The target was a bacterial antibiotic biosynthesis monooxygenase, possibly a single domain of it.

Target sequence: MYGLIGRITTAPGKRDELIAILTPGGTMAGCISYVVAKATDDADAIYVTEVWESSEAHRASLALPQVKDAISRGRLLIAKFETIAATEPVGGIGI

Starting antibody Fv, numbered sequentially along each chain: VH: QVQLVQSGAEVKKPGASVKVSCKAFGYTFTDYETHWVRQAPGQGLEWVGWIHLDDGDTNYAQKFQGRVTMTRDTSISTAYMELSRLRSDDTAVYYCARPDPDTYLSFIWGQGTMVTVSS VL: DIQMTQSPSSVSASVGDRVTIACRASESINEILNWYQQRPGKAPQLLIYAADILQSGVPSRFSGSGSGTDFTLTINSLQPEDFATYYCQQGLTITVTFGGGTKLEIK

Folding the sequences together gives this model.
Amino acid sequence: MYGLIGRITTAPGKRDELIAILTPGGTMAGCISYVVAKATDDADAIYVTEVWESSEAHRASLALPQVKDAISRGRLLIAKFETIAATEPVGGIGI
Amino acid sequence: QVQLVQSGAEVKKPGASVKVSCKAFGYTFTDYETHWVRQAPGQGLEWVGWIHLDDGDTNYAQKFQGRVTMTRDTSISTAYMELSRLRSDDTAVYYCARPDPDTYLSFIWGQGTMVTVSS
Amino acid sequence: DIQMTQSPSSVSASVGDRVTIACRASESINEILNWYQQRPGKAPQLLIYAADILQSGVPSRFSGSGSGTDFTLTINSLQPEDFATYYCQQGLTITVTFGGGTKLEIK
């Protein structure tokens, strides 16, 4: 399994708009878990926690139409993107 | 076919202003922002900013704040970049560009407009 | 803003050589990095997108690799038409930044 923990800071007042772009529903092949959360200490920040079957599955997701659309619309809202960690998930509840 | 066609070369004196146009073909003009990138002779590519063509919202690189104005005329599918208080180091080729979602926001480039600032 | 550092700034090579060009981002951009080739007097042309995908019509001697912050463009068996300037580019955020460029010259 391959995990990513990221933090995104939006342009001022754009957090809910970005969340809507990132959470349209549906499934992604090889994605086990994809959680978008509001930061409690910054009204313009979110955390995204992802678990994938493999790093190859994550890379392949870039070709999905819904991912291309999210990138195309979301980048105009993103002031900063930070990779907090890449991880090797070993289990847990909900996965 | 997507195409961006720019206005012709300009020769200006220091202190003047220049306005470069970029006419869009082959796509819905208001669906995308238009970027401007310049390149001084023998130098690298320098991002100037973008204009979102639906609402006219802009984002300028800090270096150009206060001197650059980007506008659009949606009725003729044309974006504009105006640079004021020109200096000799503003001599460059000015490109317009549109992001391409299919290539992960790589640019589709106009042909470039040479702006020469000389006394 | 994400800073893009490109190295070397220039390289001198012969036809048939293998050349590697590096690009480093100040923050992770995942795999969303593009490479352009620019010949004198021309607009930049897309060569590679998403770190490692060749644009249609680009010869297979070009390849890209990398993820996160460190990216590489490789040209195997240089041809005369490959002598140009190469730029990396990120556009993951509201701003766009380019690497400083690598001028590839004939030895």

All structures and binding effects described here were predicted by computation, not measured in experiments.

## Trial 1: VH 102

D to V at VH position 102, in CDR-H3, was predicted to be strongly deleterious. The aspartate had only grazed target K68, and the variant could not be placed reliably on the target. The acid may have supported the loop's shape or charge balance, but the contacts did not explain so large an effect. The edit was dropped.

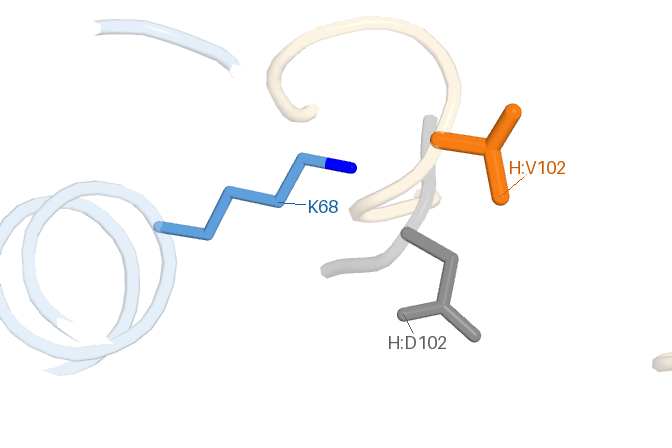
D to V at VH position 102 is shown near target K68, with the old side chain gray, the new one orange and the target blue. Only one of the repeated predictions is pictured each time, with dashes for its possible hydrogen bonds; the discussion ignores those that don't recur across predictions.

## Trial 2: VH 52 and VL 93

With H to Y at VH position 52 and T to V at VL position 93, predicted binding was stronger. In CDR-H2, histidine had scarcely reached target L76, whereas the larger tyrosine rested against it. In CDR-L3, valine kept threonine's contact with target I78 and added A79 and F81. Elsewhere, VH E33, VH Y104 and VL E27 gained packing against target R75, I71 and K80, respectively. Better coverage of nonpolar surface was a plausible cause, although neither edit was isolated. Both entered the parent sequence.

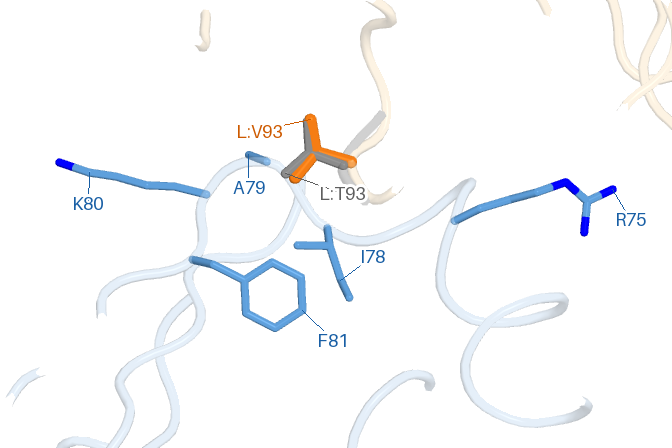
T to V at VL position 93 is shown with target R75, I78, A79, K80 and F81.

## Trial 3: VH 99 and VL 93

P to I at VH position 99, paired with V to T at VL position 93, was predicted to be neutral. Isoleucine in CDR-H3 lay against target R75, as proline had. Threonine retained target I78 and A79 but lost F81, leaving the interface largely similar. The parent sequence was kept.

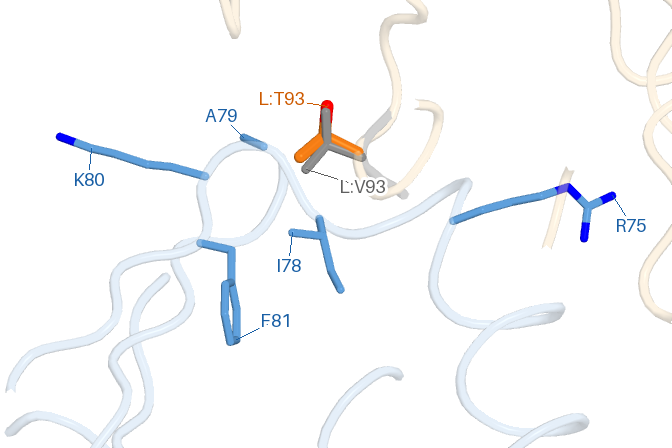
V to T at VL position 93 is shown beside target I78, A79 and F81.

## Trial 4: VH 52 and VL 94

Y to F at VH position 52 and I to E at VL position 94 together made predicted binding weaker. Phenylalanine still met target L76. Glutamate, in CDR-L3, kept the L76 contact and the backbone hydrogen bond to target I78, but no longer packed against I78. The contacts from VL E27 to target K80 and from VL S28 to target T83 also disappeared. An acid may have suited this nonpolar patch poorly, though the missing tyrosine hydroxyl could also have mattered. Neither edit was retained.

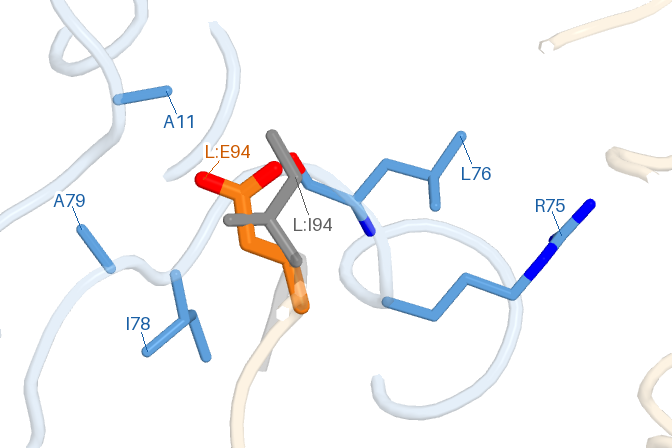
I to E at VL position 94 is shown among target A11, R75, L76, I78 and A79.

## Trial 5: VL 94

I to R at VL position 94 was predicted to be beneficial. Arginine preserved isoleucine's contacts with target L76 and I78 and extended to A11 and A79. Its backbone now paired with that of target R75 as well as I78, and it formed a hydrogen bond to the L76 backbone. A long aliphatic stem ending in hydrogen-bond donors appeared to suit this mix of nonpolar side chains and exposed backbone. The VL E27 and S28 contacts lost in trial 4 were lost here too, suggesting that they were dispensable. VL R94 joined the parent sequence.

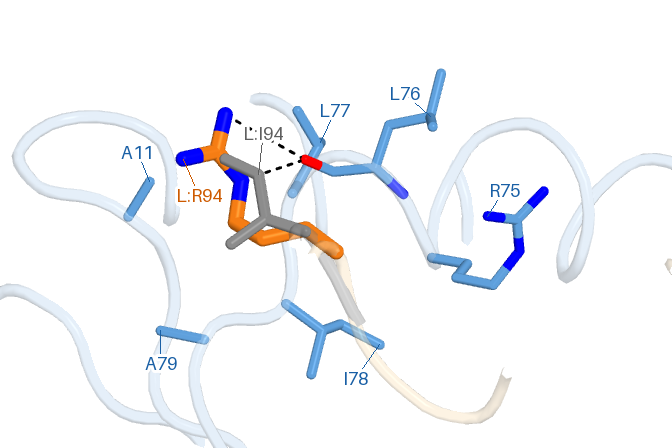
I to R at VL position 94 is shown with target A11 and R75 through A79.

## Trial 6: VH 33 and VL 92

After E to W at VH position 33 and L to V at VL position 92, predicted binding was much weaker. Tryptophan in CDR-H1 still touched target L76 but could not replace glutamate's salt bridge to R75. Valine, like leucine, met target F81. The lost charge pair was the likeliest cause, despite a new hydrogen bond from the VL G91 backbone to target R75, but the edits were not separated. Both were discarded.

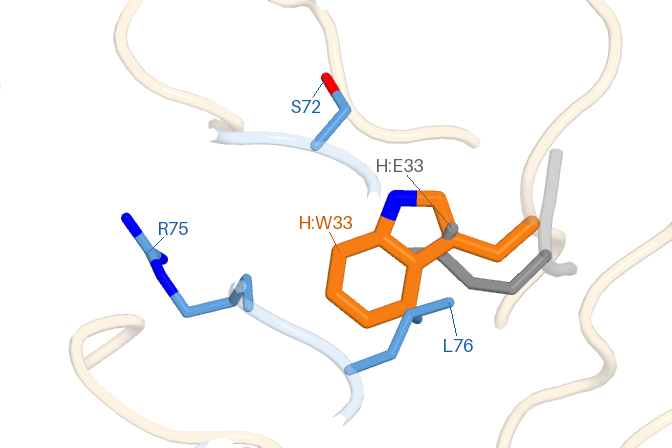
E to W at VH position 33 is shown beside target S72, R75 and L76.

## Trial 7: VL 93

On its own, V to T at VL position 93 was predicted to be neutral. The similarly shaped side chains both contacted target I78, A79 and K80, so a hydroxyl seemed as acceptable as a methyl group. This hinted that VH Y52 had mattered more in trial 2, although the background had since changed. Valine stayed.

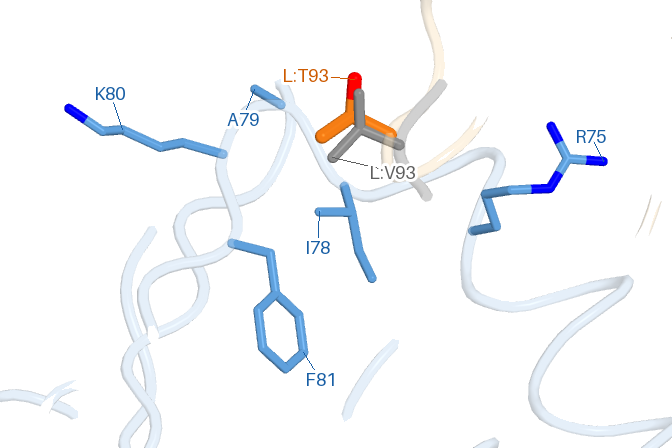
V to T at VL position 93 is shown next to target I78, A79 and K80.

## Trial 8: VL 93

V to E at VL position 93 left predicted binding about the same. Glutamate kept target I78 and K80, gave up A79 and formed a hydrogen bond to the F81 backbone. The polar contact may have offset the lost packing. The parent sequence did not change.

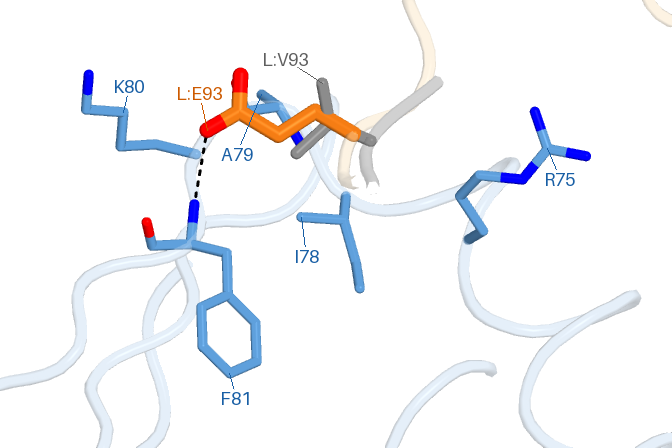
V to E at VL position 93 is shown with target R75 and I78 through F81.

## Trial 9: VH 33

E to D at VH position 33 was predicted to be neutral. The shorter acid maintained both the salt bridge to target R75 and the contact with L76. Read alongside trial 6, this suggested that charge mattered more than exact length. Glutamate was retained.

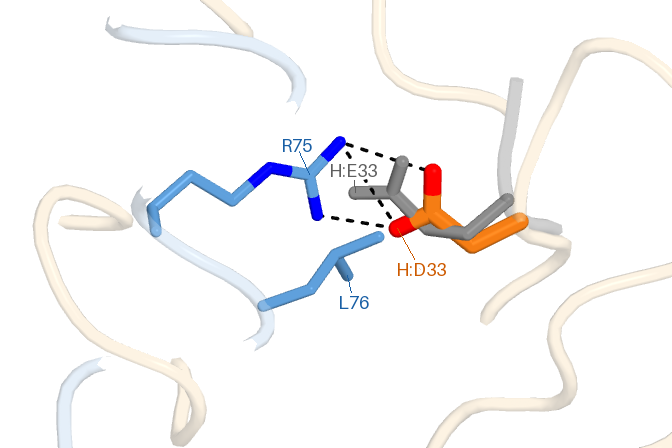
E to D at VH position 33 is shown with target R75 and L76.

## Trial 10: VH 104 and VL 94

Combining Y to K at VH position 104 with R to G at VL position 94 was predicted to be highly deleterious. In CDR-H3, lysine traded tyrosine's contact with target L62 for packing against K68 and D69, a salt bridge to D69 and hydrogen bonds from its backbone to S72 and R75. Glycine kept the backbone pairing with target R75 and I78 but lost all of arginine's packing and its bond to L76. The new polar contacts apparently could not make up for the losses, which came from both sites. Neither edit was kept.

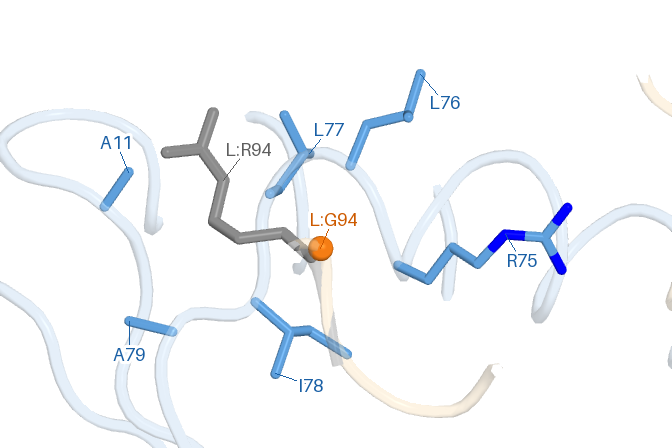
R to G at VL position 94 is shown with target A11 and R75 through A79.

## Trial 11: VH 50 and VL 28

W to K at VH position 50 and S to W at VL position 28 gave far weaker predicted binding. VH W50 had rested on target L76, while VL S28, in CDR-L1, had only brushed F81 and T83. No dependable bound arrangement emerged for the variant. Either a charge beside the leucine or added bulk in CDR-L1 could have been responsible, and both edits were dropped.

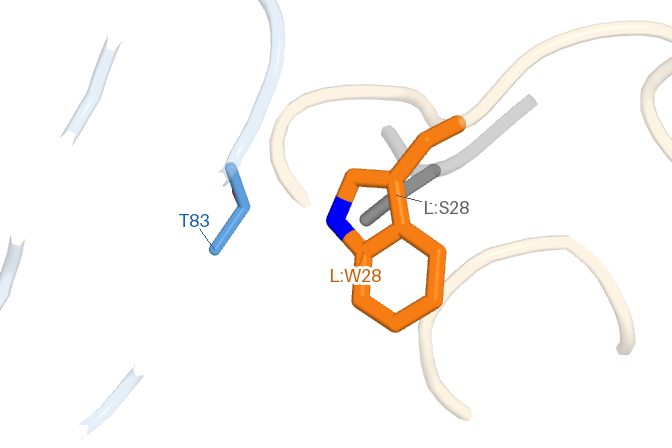
S to W at VL position 28 is shown near target T83, with the variant overlaid on the parent's pose.

## Trial 12: VL 92

L to P at VL position 92 was predicted to be severely deleterious. Leucine had lain against target F81, whereas proline only skimmed R75. The effect spread along CDR-L3: VL V93 lost target K80, and VL R94 lost its backbone bond to target I78. Proline's constrained backbone probably distorted the loop as well as removing nonpolar contact. Leucine stayed.

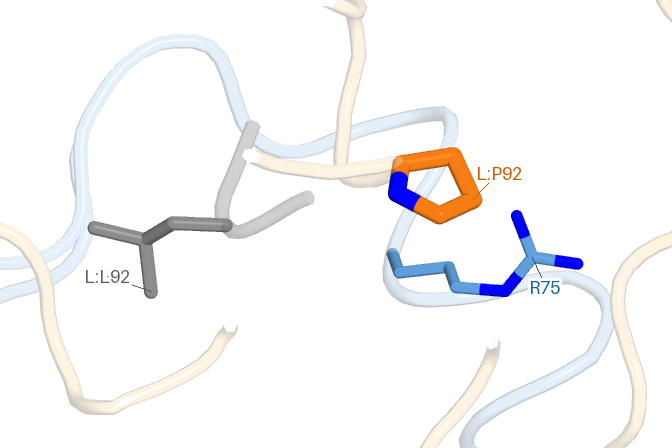
L to P at VL position 92 is shown near target R75, with the parent overlaid on the new pose.

## Trial 13: VH 99

With P to I at VH position 99 alone, predicted binding was stronger. Both residues made only marginal contact with target R75, so direct packing did not explain the gain. VH Y104 gained target D69, VH L105 shifted from target S72 and R75 to K68, and VL E31 reached target L62. Removing proline may have let CDR-H3 settle differently. The neutral result in trial 3, with VL T93 and I94 present, suggested that this depended on context. VH I99 entered the parent sequence.

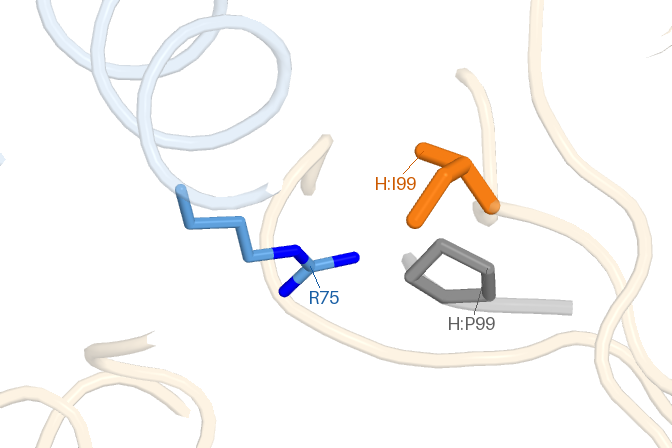
P to I at VH position 99 is shown beside target R75.

## Trial 14: VH 102

D to E at VH position 102 was predicted to be neutral. Both acids sat just within reach of target K68, and a salt bridge from VL E27 to target K80 vanished at no evident cost. The contrast with valine in trial 1 suggested a preference for an acidic or polar residue. Aspartate was kept.

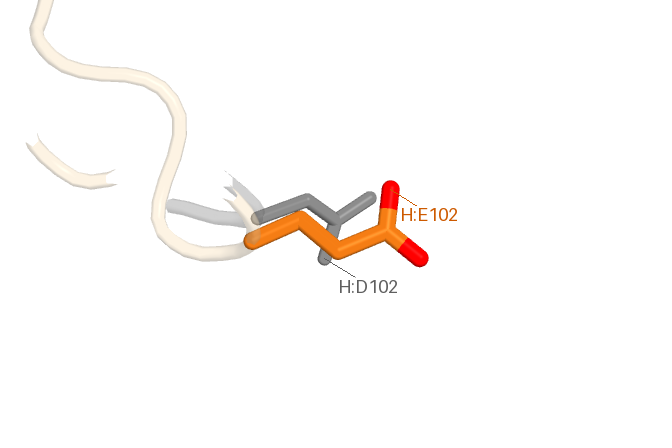
D to E at VH position 102 is shown with no target residue near enough to draw.

## Trial 15: VL 52

D to N at VL position 52 weakened predicted binding. This CDR-L2 aspartate had formed a salt bridge with target R59, but asparagine held no consistent contact. VL N30 also lost its hydrogen bond to target T83. Because the two side chains were close in size, the missing charge was the probable cause. The edit was discarded.

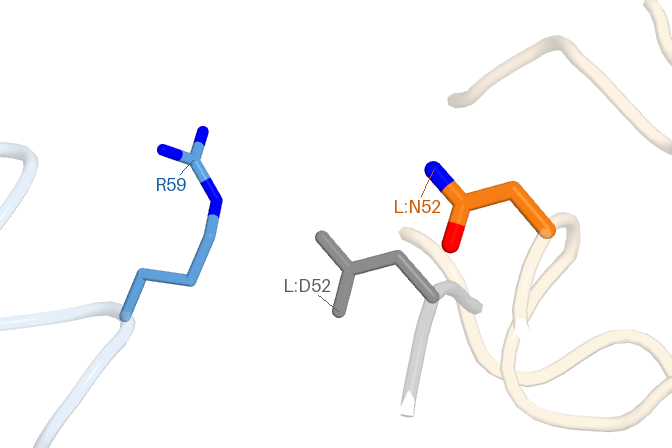
D to N at VL position 52 is shown with target R59.

## Trial 16: VH 105 and VH 107

L to G at VH position 105 and F to L at VH position 107 were together predicted to be neutral. Glycine gave up packing against target K68 and I71, and position 107 lost its faint contact with R75. In apparent compensation within CDR-H3, VH I99 settled against target R75, VH D102 formed a salt bridge with target K68, and VH Y104 bonded to the backbone of target L62. The parent sequence remained as it was.

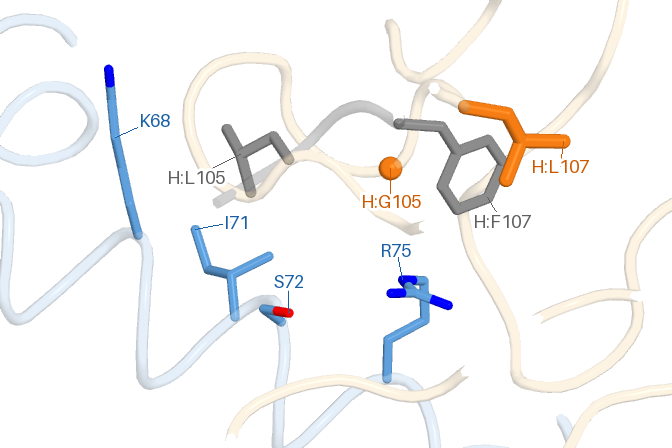
L to G at VH position 105 and F to L at VH position 107 are shown with target K68, I71, S72 and R75.

## Trial 17: VH 50

W to F at VH position 50 was predicted to be deleterious. Both rings contacted target L76, so the contacts alone did not distinguish them. The broader indole may have covered the leucine more fully or better supported neighboring loops. Tryptophan was retained.

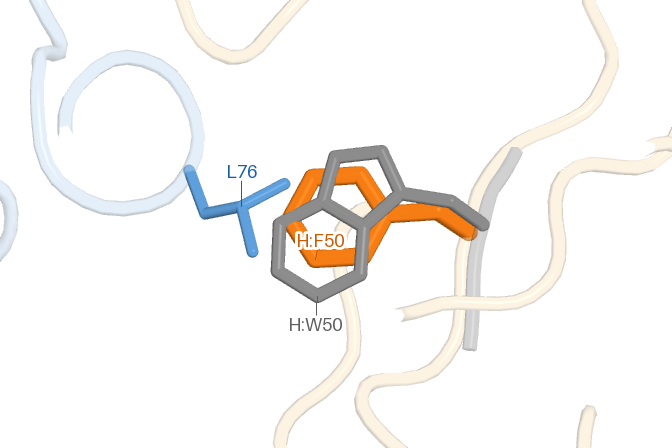
W to F at VH position 50 is shown beside target L76.

## Trial 18: VH 57 and VL 28

After D to E at VH position 57 and S to Q at VL position 28, predicted binding was essentially unchanged. The longer CDR-H2 acid turned a glancing contact with target K14 into a salt bridge. Glutamine, like serine, hardly engaged target F81 and T83, and VL V93 lost target K80. The new bridge may have been too peripheral to add much. Neither edit was carried forward.

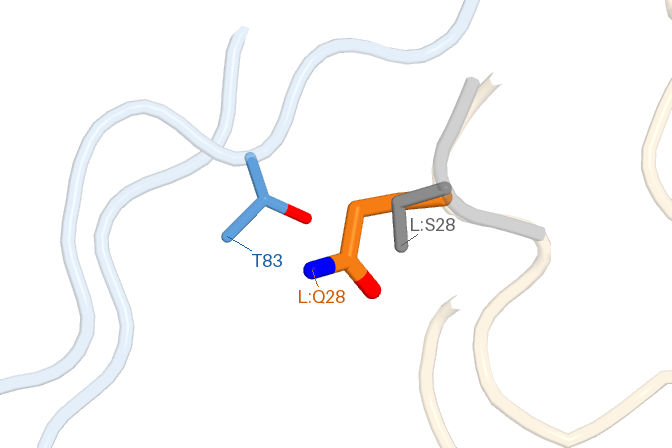
S to Q at VL position 28 is shown near target T83.

## The resulting design

The best design carried Y52 and I99 in VH and V93 and R94 in VL. Its predicted binding was much stronger than that of the starting Fv, and its interface was modelled with confidence.

Final sequence: VH: QVQLVQSGAEVKKPGASVKVSCKAFGYTFTDYETHWVRQAPGQGLEWVGWIYLDDGDTNYAQKFQGRVTMTRDTSISTAYMELSRLRSDDTAVYYCARIDPDTYLSFIWGQGTMVTVSS VL: DIQMTQSPSSVSASVGDRVTIACRASESINEILNWYQQRPGKAPQLLIYAADILQSGVPSRFSGSGSGTDFTLTINSLQPEDFATYYCQQGLVRTVTFGGGTKLEIK

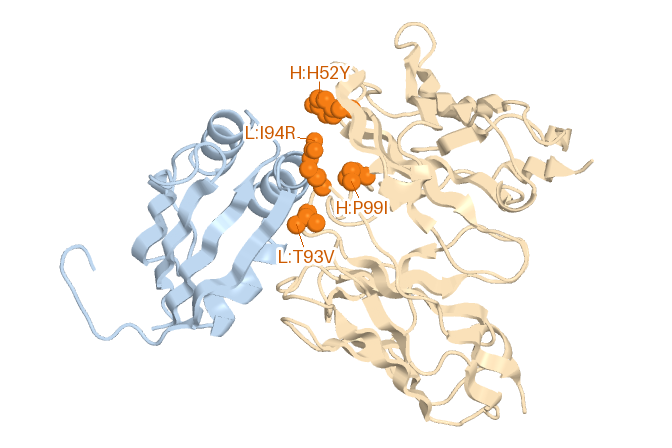
The whole final complex is shown with the target pale blue, the binder pale orange and the side chains that differ from the start as orange spheres.

The predictions favored a binder built around target R75 through F81. This meant large aromatics at VH 50 and probably VH 52 over target L76, leucine at VL 92 against target F81, and arginine at VL 94 combining packing with hydrogen bonds to the target backbone. They also favored acids at VH 33 and VL 52, facing target R75 and R59, along with an acid at VH 102 and, in the later background, isoleucine at VH 99. VL 93 accepted valine, threonine or glutamate.

The single edits argued against proline at VL 92, valine at VH 102, a smaller ring at VH 50 and loss of charge at VL 52. Paired edits warned, less conclusively, against removing the acid at VH 33 or placing glycine or glutamate at VL 94. A new salt bridge did not guarantee stronger predicted binding.